# Antibody replacements against a VRR-NUC domain containing protein

Target, a VRR-NUC domain containing protein: MAQTPEGKIKDGVKKVLKARGIWFYMPVAGPFSAHGIPDFVCIWDGKFLGIETKAKGKIGNLTPNQERVIKEINEHGGIAIVVDDPKTVEEFLNG

Starting Fv, numbered sequentially along each chain: VH: EVQLVESGGGLVQPGGSLRLSCAASGFTMEGKQMSWVRQAPGKGLEWVSVIFQPLAIFYADSVKGRFTISRHNSKNTLYLQMNSLRAEDTAVYYCARHYRGFNVWGQGTTVTVSS VL: DIVMTQSPSFLSASVGDRVTITCRASQGIKPKYLAWYQQKPGKAPKLLIYAASKLQSGVPSRFSGSGSGTEFTLTISSLQPEDFATYYCQQGPVSRQATFGQGTKLEIK

Predicted starting complex, target first:
């Protein structure tokens, strides 16, 4: 596979979300973009769901901005999670 | 067999602190939704807190700012640090795993907050 | 946030009776977030029904659940002596917040 390790995880998460019919998009970072936004922005059962992806084994590898945004989403009534395995998303959605 | 075993309950004065532990066996706690649920004497069940991930932690309003849930993955153990305890915190505290409902419960540990 | 109210608060019935316990939510909830528990004195709660109507493994088939929107029911089709207990409904995705009903105590005879 020609992808990065994190890109492999992103592709797996994308497949899980598509299989479940969950609306999502993947923000693209640019010079004017908000910092630390999750890789996936979803609507799940009427709720905001943010998913930050990391390469397998790198789940603790968050920037300070990513950590702050995840905390803010969770504090404001949304849900934000960090994954290094698509199965984690699948388990979360099934629970 | 899947088991949860709570410990650390006891008698404590108002304003005091206590740390509860919940040891899991038969499954790996990391990546699971783990909660504390309490029950005051003669009363119903009250959800207290959940941890899914270190940054995905939620609390009931009644305990927010006083209780801290945490998990030590290599020890397969869930914790509840309880500070600034009040009489109304007196309860049996259960550790529970959530997957399609609270499907695994411990036996509970009793916390009594009294002068 | 969402208040779960059970009725009745107390119920007395005979072995063999069909009993129904009702749980009402203060606002509509999806069935996938609704569960029922049994608790016997001195014991931890036991999951009976998840997703409003799905029977947990190892639970007798005399237990069933139904409902949608704001009203959900737990039914015991033929009450057995071991069914005396307190029953709780519960709503919510655990990762956010969970709320229990106040409980229904079922007394036999």
């Amino acid at each position: 596979m020609a992808q990065t390790p994190e890109g492999k995880i992103k592709d797996g998460v994308k497949k899980v979300l598509k299989a479940r019919g969950i609306w999502f998009y993947m923000p693209v970072a640019g010079p004017f973009s908000a910092h630390g936004i999750p890789d996936f922005v979803c609507i799940w059962d009427g709720k905001f769901l943010g998913i930050e992806t990391k390469a397998k084994g790198k789940i603790g590898n968050l920037t300070p901005n990513q950590e702050r945004v995840i905390k803010e989403i969770n504090e404001h009534g949304g849900i934000a999670i960090v994954v290094d395995d698509p199965k984690t998303v699948e388990e979360f959605l099934n629970g | 067999e899947v088991q949860l075993v709570e410990s650390g309950g006891g008698l404590v004065q108002p304003g005091g602190s206590l740390r509860l532990s919940c040891a899991a066996s038969g499954f790996t706690m990391e990546g699971k939704q783990m909660s504390w649920v309490r029950q005051a004497p003669g009363k119903g069940l009250e959800w207290v807190s959940v941890i899914f991930q270190p940054l995905a932690i939620f609390y009931a309003d009644s305990v927010k700012g006083r209780f801290t849930i945490s998990r030590h993955n290599s020890k397969n153990t869930l914790y509840l640090q309880m500070n600034s305890l009040r009489a109304e915190d007196t309860a049996v505290y259960y550790c529970a795993r959530h997957y399609r409902g609270f499907n695994v419960w411990g036996q509970g540990t009793t916390v009594t907050v009294s002068s | 946030d969402i208040v779960m109210t059970q009725s009745p608060s107390f119920l007395s019935a005979s072995v063999g009776d069909r009993v129904t316990i009702t749980c009402r939510a203060s606002q509509g909830i999806k069935p996938k977030y609704l569960a029922w528990y049994q608790q016997k004195p001195g014991k931890a709660p036991k999951l009976l029904i998840y997703a409003a109507s799905k029977l947990q493994s190892g639970v007798p088939s005399r237990f069933s659940g139904s409902g949608s929107g704001t009203e959900f029911t737990l039914t015991i089709s033929s009450l057995q002596p071991e069914d005396f207990a307190t029953y709780y409904c519960q709503q919510g995705p655990v990762s956010r917040q969970a709320t229990f009903g106040q409980g229904t105590k079922l007394e036999i005879k």

All structures and binding outcomes here are computed predictions, and none comes from an experiment.

## VH L55I + VH F58Y

This mutant is predicted to be very harmful compared with the starting Fv, which remains the template. In CDR-H2, VH L55 lies against the target helix bearing E67, I70 and K71. Its backbone hydrogen-bonds to target N74, which VH F58 also touches. Isoleucine branches closer to the backbone than leucine and tyrosine adds a hydroxyl, but the mutant yields no reliable bound structure to show which matters.

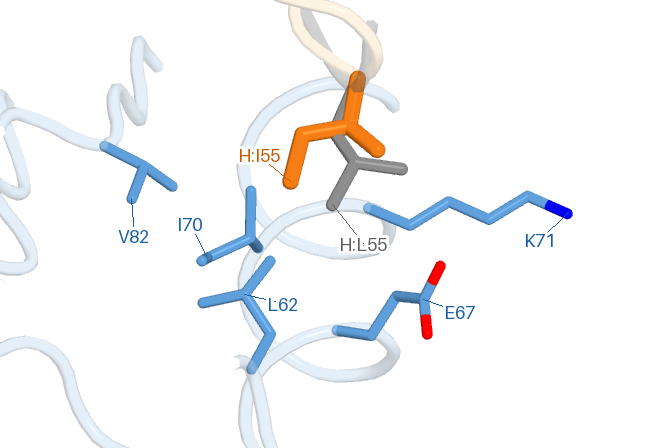
VH L55I beside target E67, I70 and K71, with the old side chain gray, the new one orange and target residues blue. In every panel, a dashed line is a polar contact in that particular model; only those that persist from model to model count as bonds in the text.

## VH G31H + VH L55V + VL S95N

The combination is predicted to be harmful. VH H31 reaches target T88 from CDR-H1, where glycine had no lasting contact. The shorter VH V55, however, keeps I70 and the backbone bond to N74 while losing E67 and K71. In CDR-L3, VL N95 gives up serine's contact with target F92. These losses may outweigh the gain.

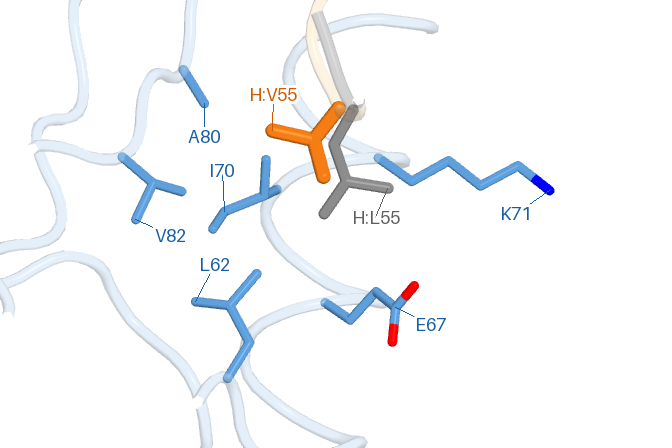
VH L55V near target E67, I70 and K71.

## VH L55V + VL K30T

Together, these replacements are predicted to be severely harmful. In the template, VL K30 of CDR-L1 forms a salt bridge with target loop residue D45. Threonine cannot supply that charge, and valine has less reach along the helix than leucine. Both could contribute, though the modelled complex is too uncertain to inspect.

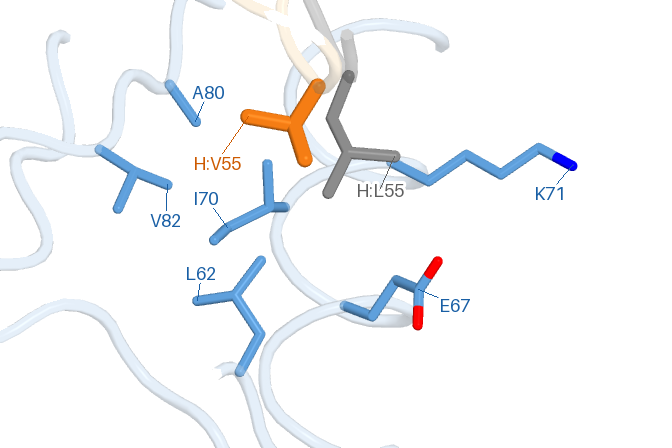
VH L55V with target L62, E67, I70 and K71.

## VH L55Y + VL R96T

The prediction for this pair is harmful. VH Y55 keeps leucine's contacts and extends to target L62, while VL T96 in CDR-L3 loses arginine's contact with target G77. That loss may be responsible, or the ring may fit less well than leucine despite touching more of the target.

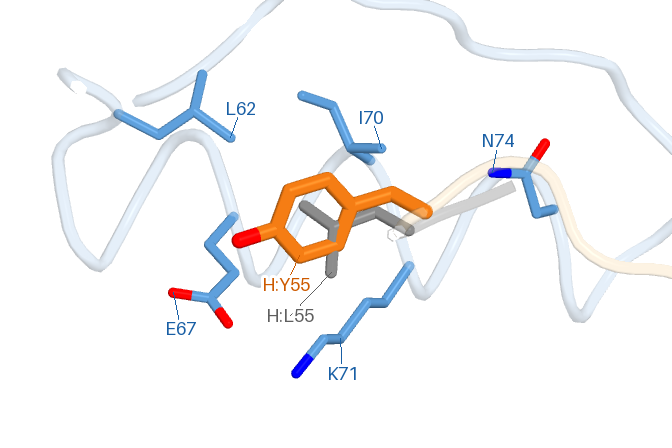
VH L55Y among target L62, E67, I70, K71 and N74.

## VH F52M + VH A56G

These CDR-H2 replacements are predicted to be strongly harmful. VH F52 spans target I81, on a strand, and F92, on a helix, whereas methionine retains only F92. VH G56 loses alanine's faint contact with A80. Elsewhere, VH Q53 leaves I81, and VH Y99 trades contact with G95 for a hydrogen bond to N94. A flexible side chain probably covers this hydrophobic patch less well than a ring, and glycine may loosen the loop.

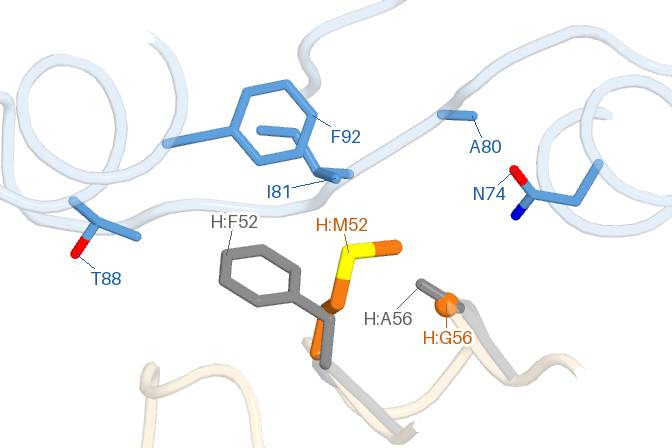
VH F52M + VH A56G facing target N74, A80, I81 and F92.

## VH R100S + VL K30T + VL S95E

This mutant is predicted to be very harmful. VH S100 in CDR-H3 still hydrogen-bonds to the backbone of target N94, and VL E95 adds I79 to its contact with F92. VL T30, though, loses the salt bridge to D45. Removing positive charges and adding a negative one plausibly suits this acidic part of the target poorly.

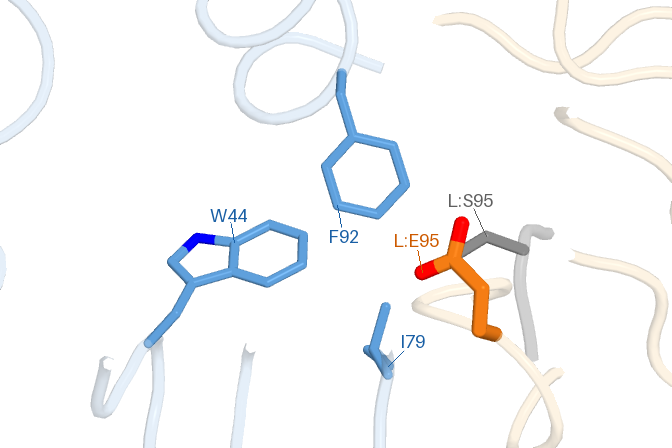
VL S95E next to target W44, I79 and F92.

## VH F58Y + VH H98L

The pair is predicted to be harmless but no improvement, so the starting Fv stays the template. VH Y58 adds a hydrogen bond to target N74. In CDR-H3, VH L98 rests against the target's terminal G95, which histidine only grazed. VH Q33 also gains contact with F92 and bonds to the backbones of E91 and F92. Against this, VH Y99 leaves G95 and VL R96 leaves G77, so gains and losses may cancel.

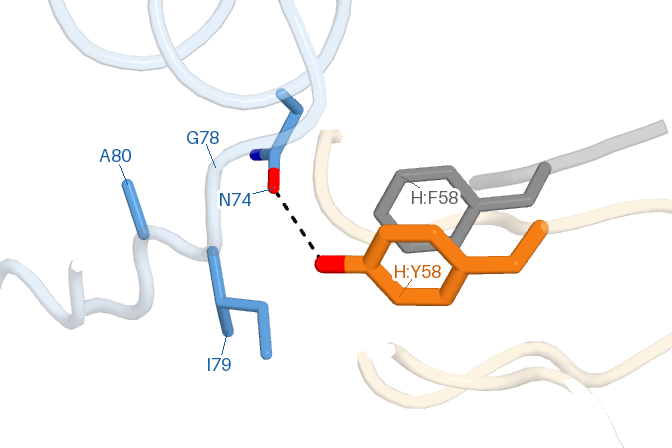
VH F58Y beside target N74, G78 and I79.

## VH G31K + VL K30R

These replacements are predicted to be harmful. VH K31 creates a salt bridge to target D84, and VL R30 preserves the one to D45. VH K32 also pairs with E91, and VH Y99 bonds to N94 while leaving G95. Meanwhile VH Q53 loses its hydrogen bond to the backbone of V82. Exposed salt bridges often contribute little and may not repay that loss.

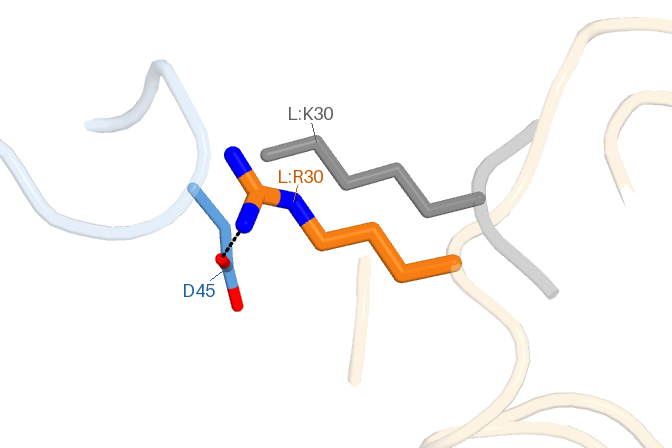
VL K30R opposite target D45.

## VH H98L + VH R100K

This CDR-H3 pair is predicted to be helpful and becomes the template. VH L98 again settles against target G95 as VH Y99 leaves it. VH K100 lies against N94 and makes a backbone-to-backbone hydrogen bond with it, where arginine had a bond without close packing. VH Q33 again engages E91 and F92. A closer fit around the target's C-terminus is the likely benefit, though neither replacement is tested alone.

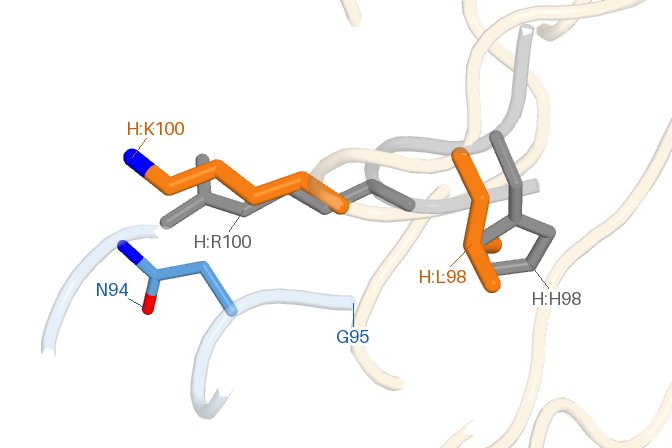
VH H98L + VH R100K at target N94 and G95.

## VH G31N + VL Y33R

The mutant is predicted to be helpful, and both replacements enter the template. VH N31 contacts target T88, where glycine only brushed E91. In CDR-L1, VL R33 stays against D45 but lacks tyrosine's hydrogen bond, and VH Q33 loses its bond to E91. The contacts alone do not explain the gain, although extra positive charge near D45 may help.

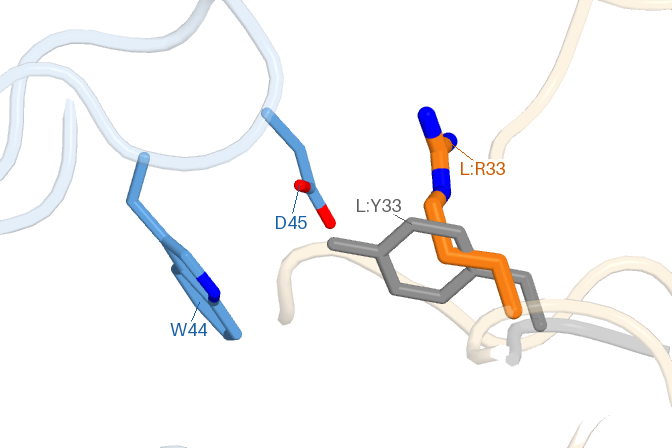
VL Y33R beside target W44 and D45.

## VH F58Y + VL P93Q

Relative to the updated template, this pair is predicted to be harmful. VH F58 now touches both target N74 and I79, and tyrosine gains a hydrogen bond to N74 but loses I79. VL Q93 in CDR-L3 drops proline's slight contact with G95. The new polar bond may be a poor exchange for hydrophobic packing.

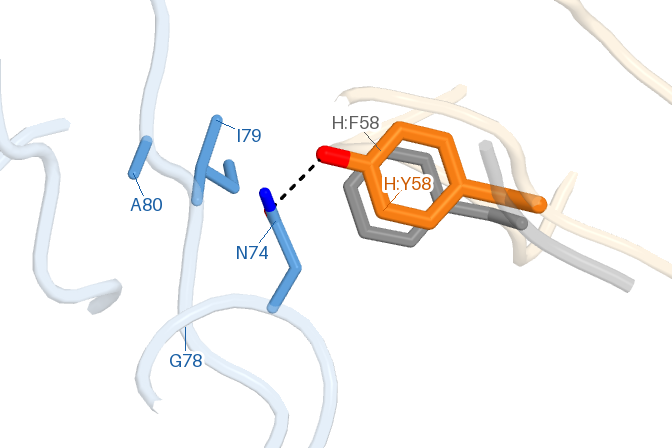
VH F58Y with target N74, I79 and A80.

## VH F58Y + VL G92H

Here too the predicted effect is harmful. VL H92 in CDR-L3 hydrogen-bonds to the backbone of target G95, where glycine made no steady contact. VL R33 also bonds there, but leaves D45. VH Y58 only skims N74 and I79, and VH L55 loses E67, suggesting that CDR-H2 sits less snugly.

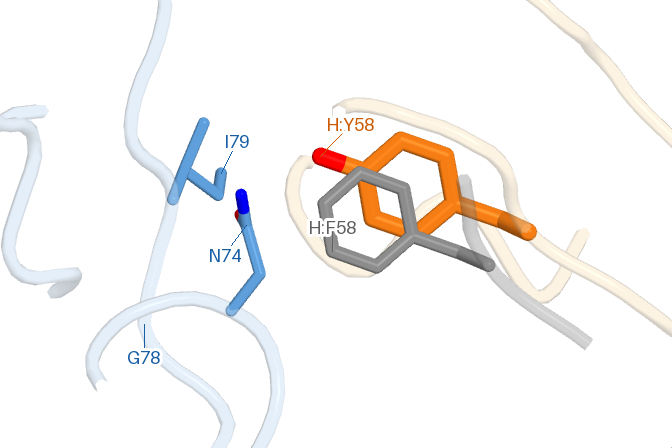
VH F58Y near target N74, G78 and I79.

## VH K32S + VH Q53E + VL K32N

This combination is predicted to be highly harmful. In the template, VH K32 rests on target E91, VH Q53 bonds to the backbone of V82, and VL K32 pairs with D45. The mutant removes both lysines and substitutes glutamate, which lacks glutamine's side-chain hydrogen-bond donor. Poorer charge matching is a reasonable guess, but no dependable complex emerges to check it.

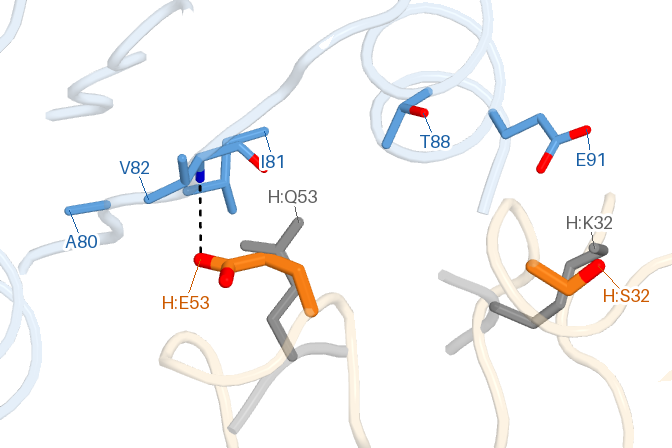
VH Q53E + VH K32S near target I81, V82, T88 and E91.

## VH F58I + VL R33Y

These replacements are predicted to be harmful. VH I58 loses phenylalanine's contacts with target N74 and I79. VL Y33 restores the original residue and its hydrogen bond to D45, at the price of a positive charge. Either the missing ring at VH 58 or the missing charge could account for the result.

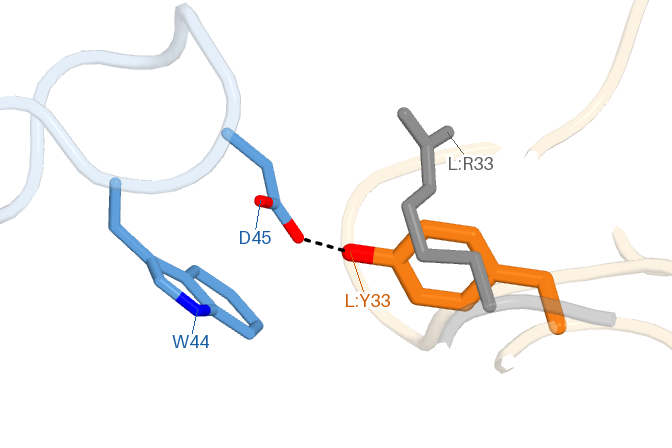
VL R33Y facing target W44 and D45.

## VL G92H + VL V94N

This CDR-L3 pair is predicted to be harmless, with no clear gain, and is not carried forward. VL H92 bonds to the backbone of target G95. VL N94 lies against W44 and K47, where valine only grazed K47, and VL R96 gains a bond to the backbone of G78. These additions seem to be offset as VH K100 stops packing against target N94 and VL R33 leaves D45.

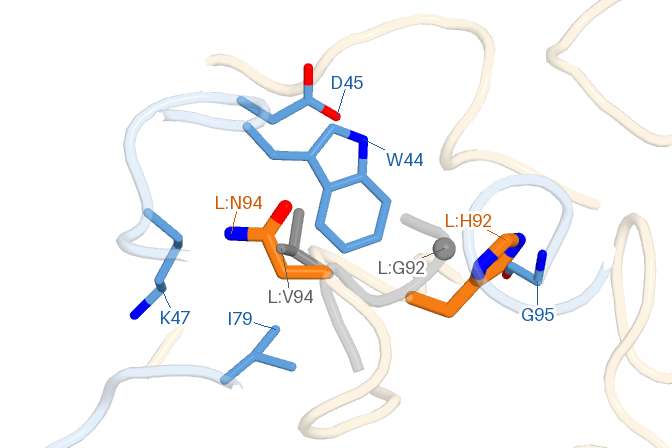
VL G92H + VL V94N among target W44, D45, K47 and G95.

## VH F58Y + VL G92H + VL P93Q

The predicted outcome of this mutant is harmful. VL H92 and VL R33 both bond to the backbone of target G95, but R33 leaves D45 and VL Q93 has no stable partner. VH Y58 hydrogen-bonds to N74 while losing phenylalanine's packing against N74 and I79. Once more, added hydrogen bonds appear not to make up for lost packing.

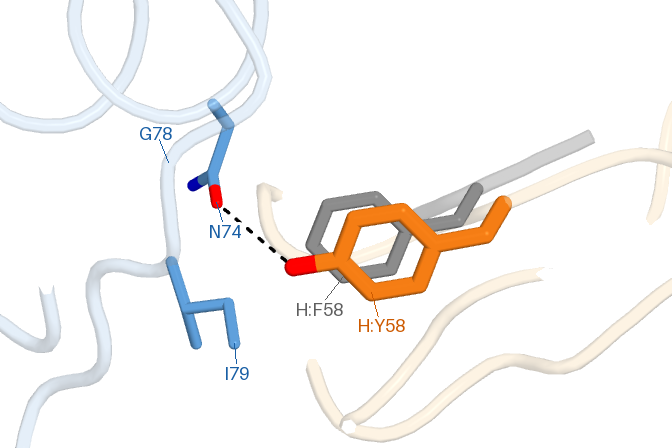
VH F58Y alongside target N74, G78 and I79.

## VH Q33L + VL G92H + VL P93Q

This mutant is predicted to be helpful and becomes the template. In CDR-H1, VH L33 gives up glutamine's bond to the backbone of target F92 but packs against both F92 and G95, a nonpolar surface that plausibly suits leucine. VL H92 bonds to the backbone of G95, and VL Q93 brushes D45 where proline brushed G95. The previous mutant shares these VL replacements, so the contrast points to gaining VH L33, keeping VH F58, or both.

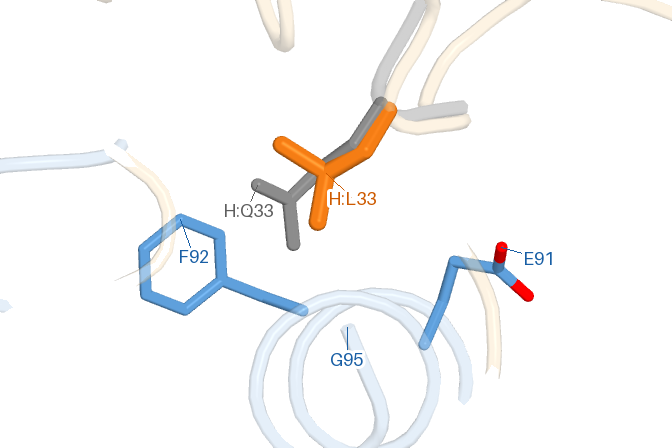
VH Q33L against target E91, F92 and G95.

## The resulting Fv

The last template is the best design, carrying VH G31N + Q33L + H98L + R100K and VL Y33R + G92H + P93Q. It is predicted to bind much better than the starting Fv, and its interface is modelled with confidence.

Final sequences: VH: EVQLVESGGGLVQPGGSLRLSCAASGFTMENKLMSWVRQAPGKGLEWVSVIFQPLAIFYADSVKGRFTISRHNSKNTLYLQMNSLRAEDTAVYYCARLYKGFNVWGQGTTVTVSS VL: DIVMTQSPSFLSASVGDRVTITCRASQGIKPKRLAWYQQKPGKAPKLLIYAASKLQSGVPSRFSGSGSGTEFTLTISSLQPEDFATYYCQQHQVSRQATFGQGTKLEIK

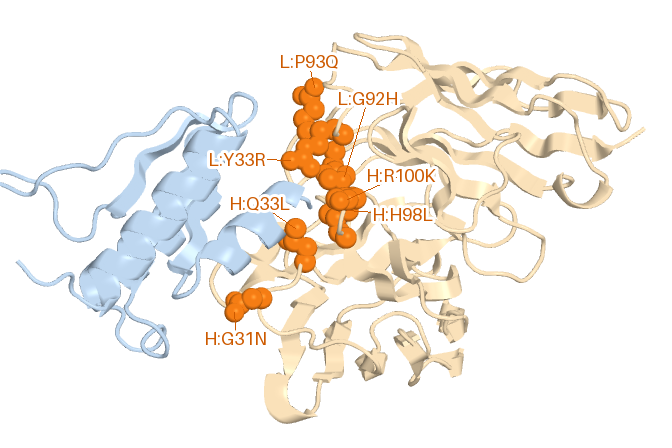
The whole final complex, with the target pale blue, the Fv pale orange and side chains that differ from the start as orange spheres.

## What the predictions favor against this target

At the target's C-terminal end, the predictions favor close nonpolar packing supported by bonds to the backbone. VH F52 covers I81, T88 and F92, VH L33 meets F92 and G95, and VH L98 also rests on G95. VH Y99 and K100 bond to N94, VL H92 bonds to G95, and the small polar VH N31 touches T88.

Along the target's E67 to N74 helix, they favor leucine at VH 55 and phenylalanine at VH 58. The neutral VH Q53 bonds to the neighboring strand at V82, and VL R96 reaches the loop at G77. Acidic target residues call for positive partners: in the final model, VL K30, K32 and R33 form salt bridges with D45, and VH R97 forms one with E91.

The predictions disfavor mutants that strip lysines from around D45, introduce glutamate, or replace VH F52, L55 or F58, although each such replacement comes with others and shares the blame. An added hydrogen bond or salt bridge is not enough to expect an improvement, especially when existing packing or a backbone bond is lost with it.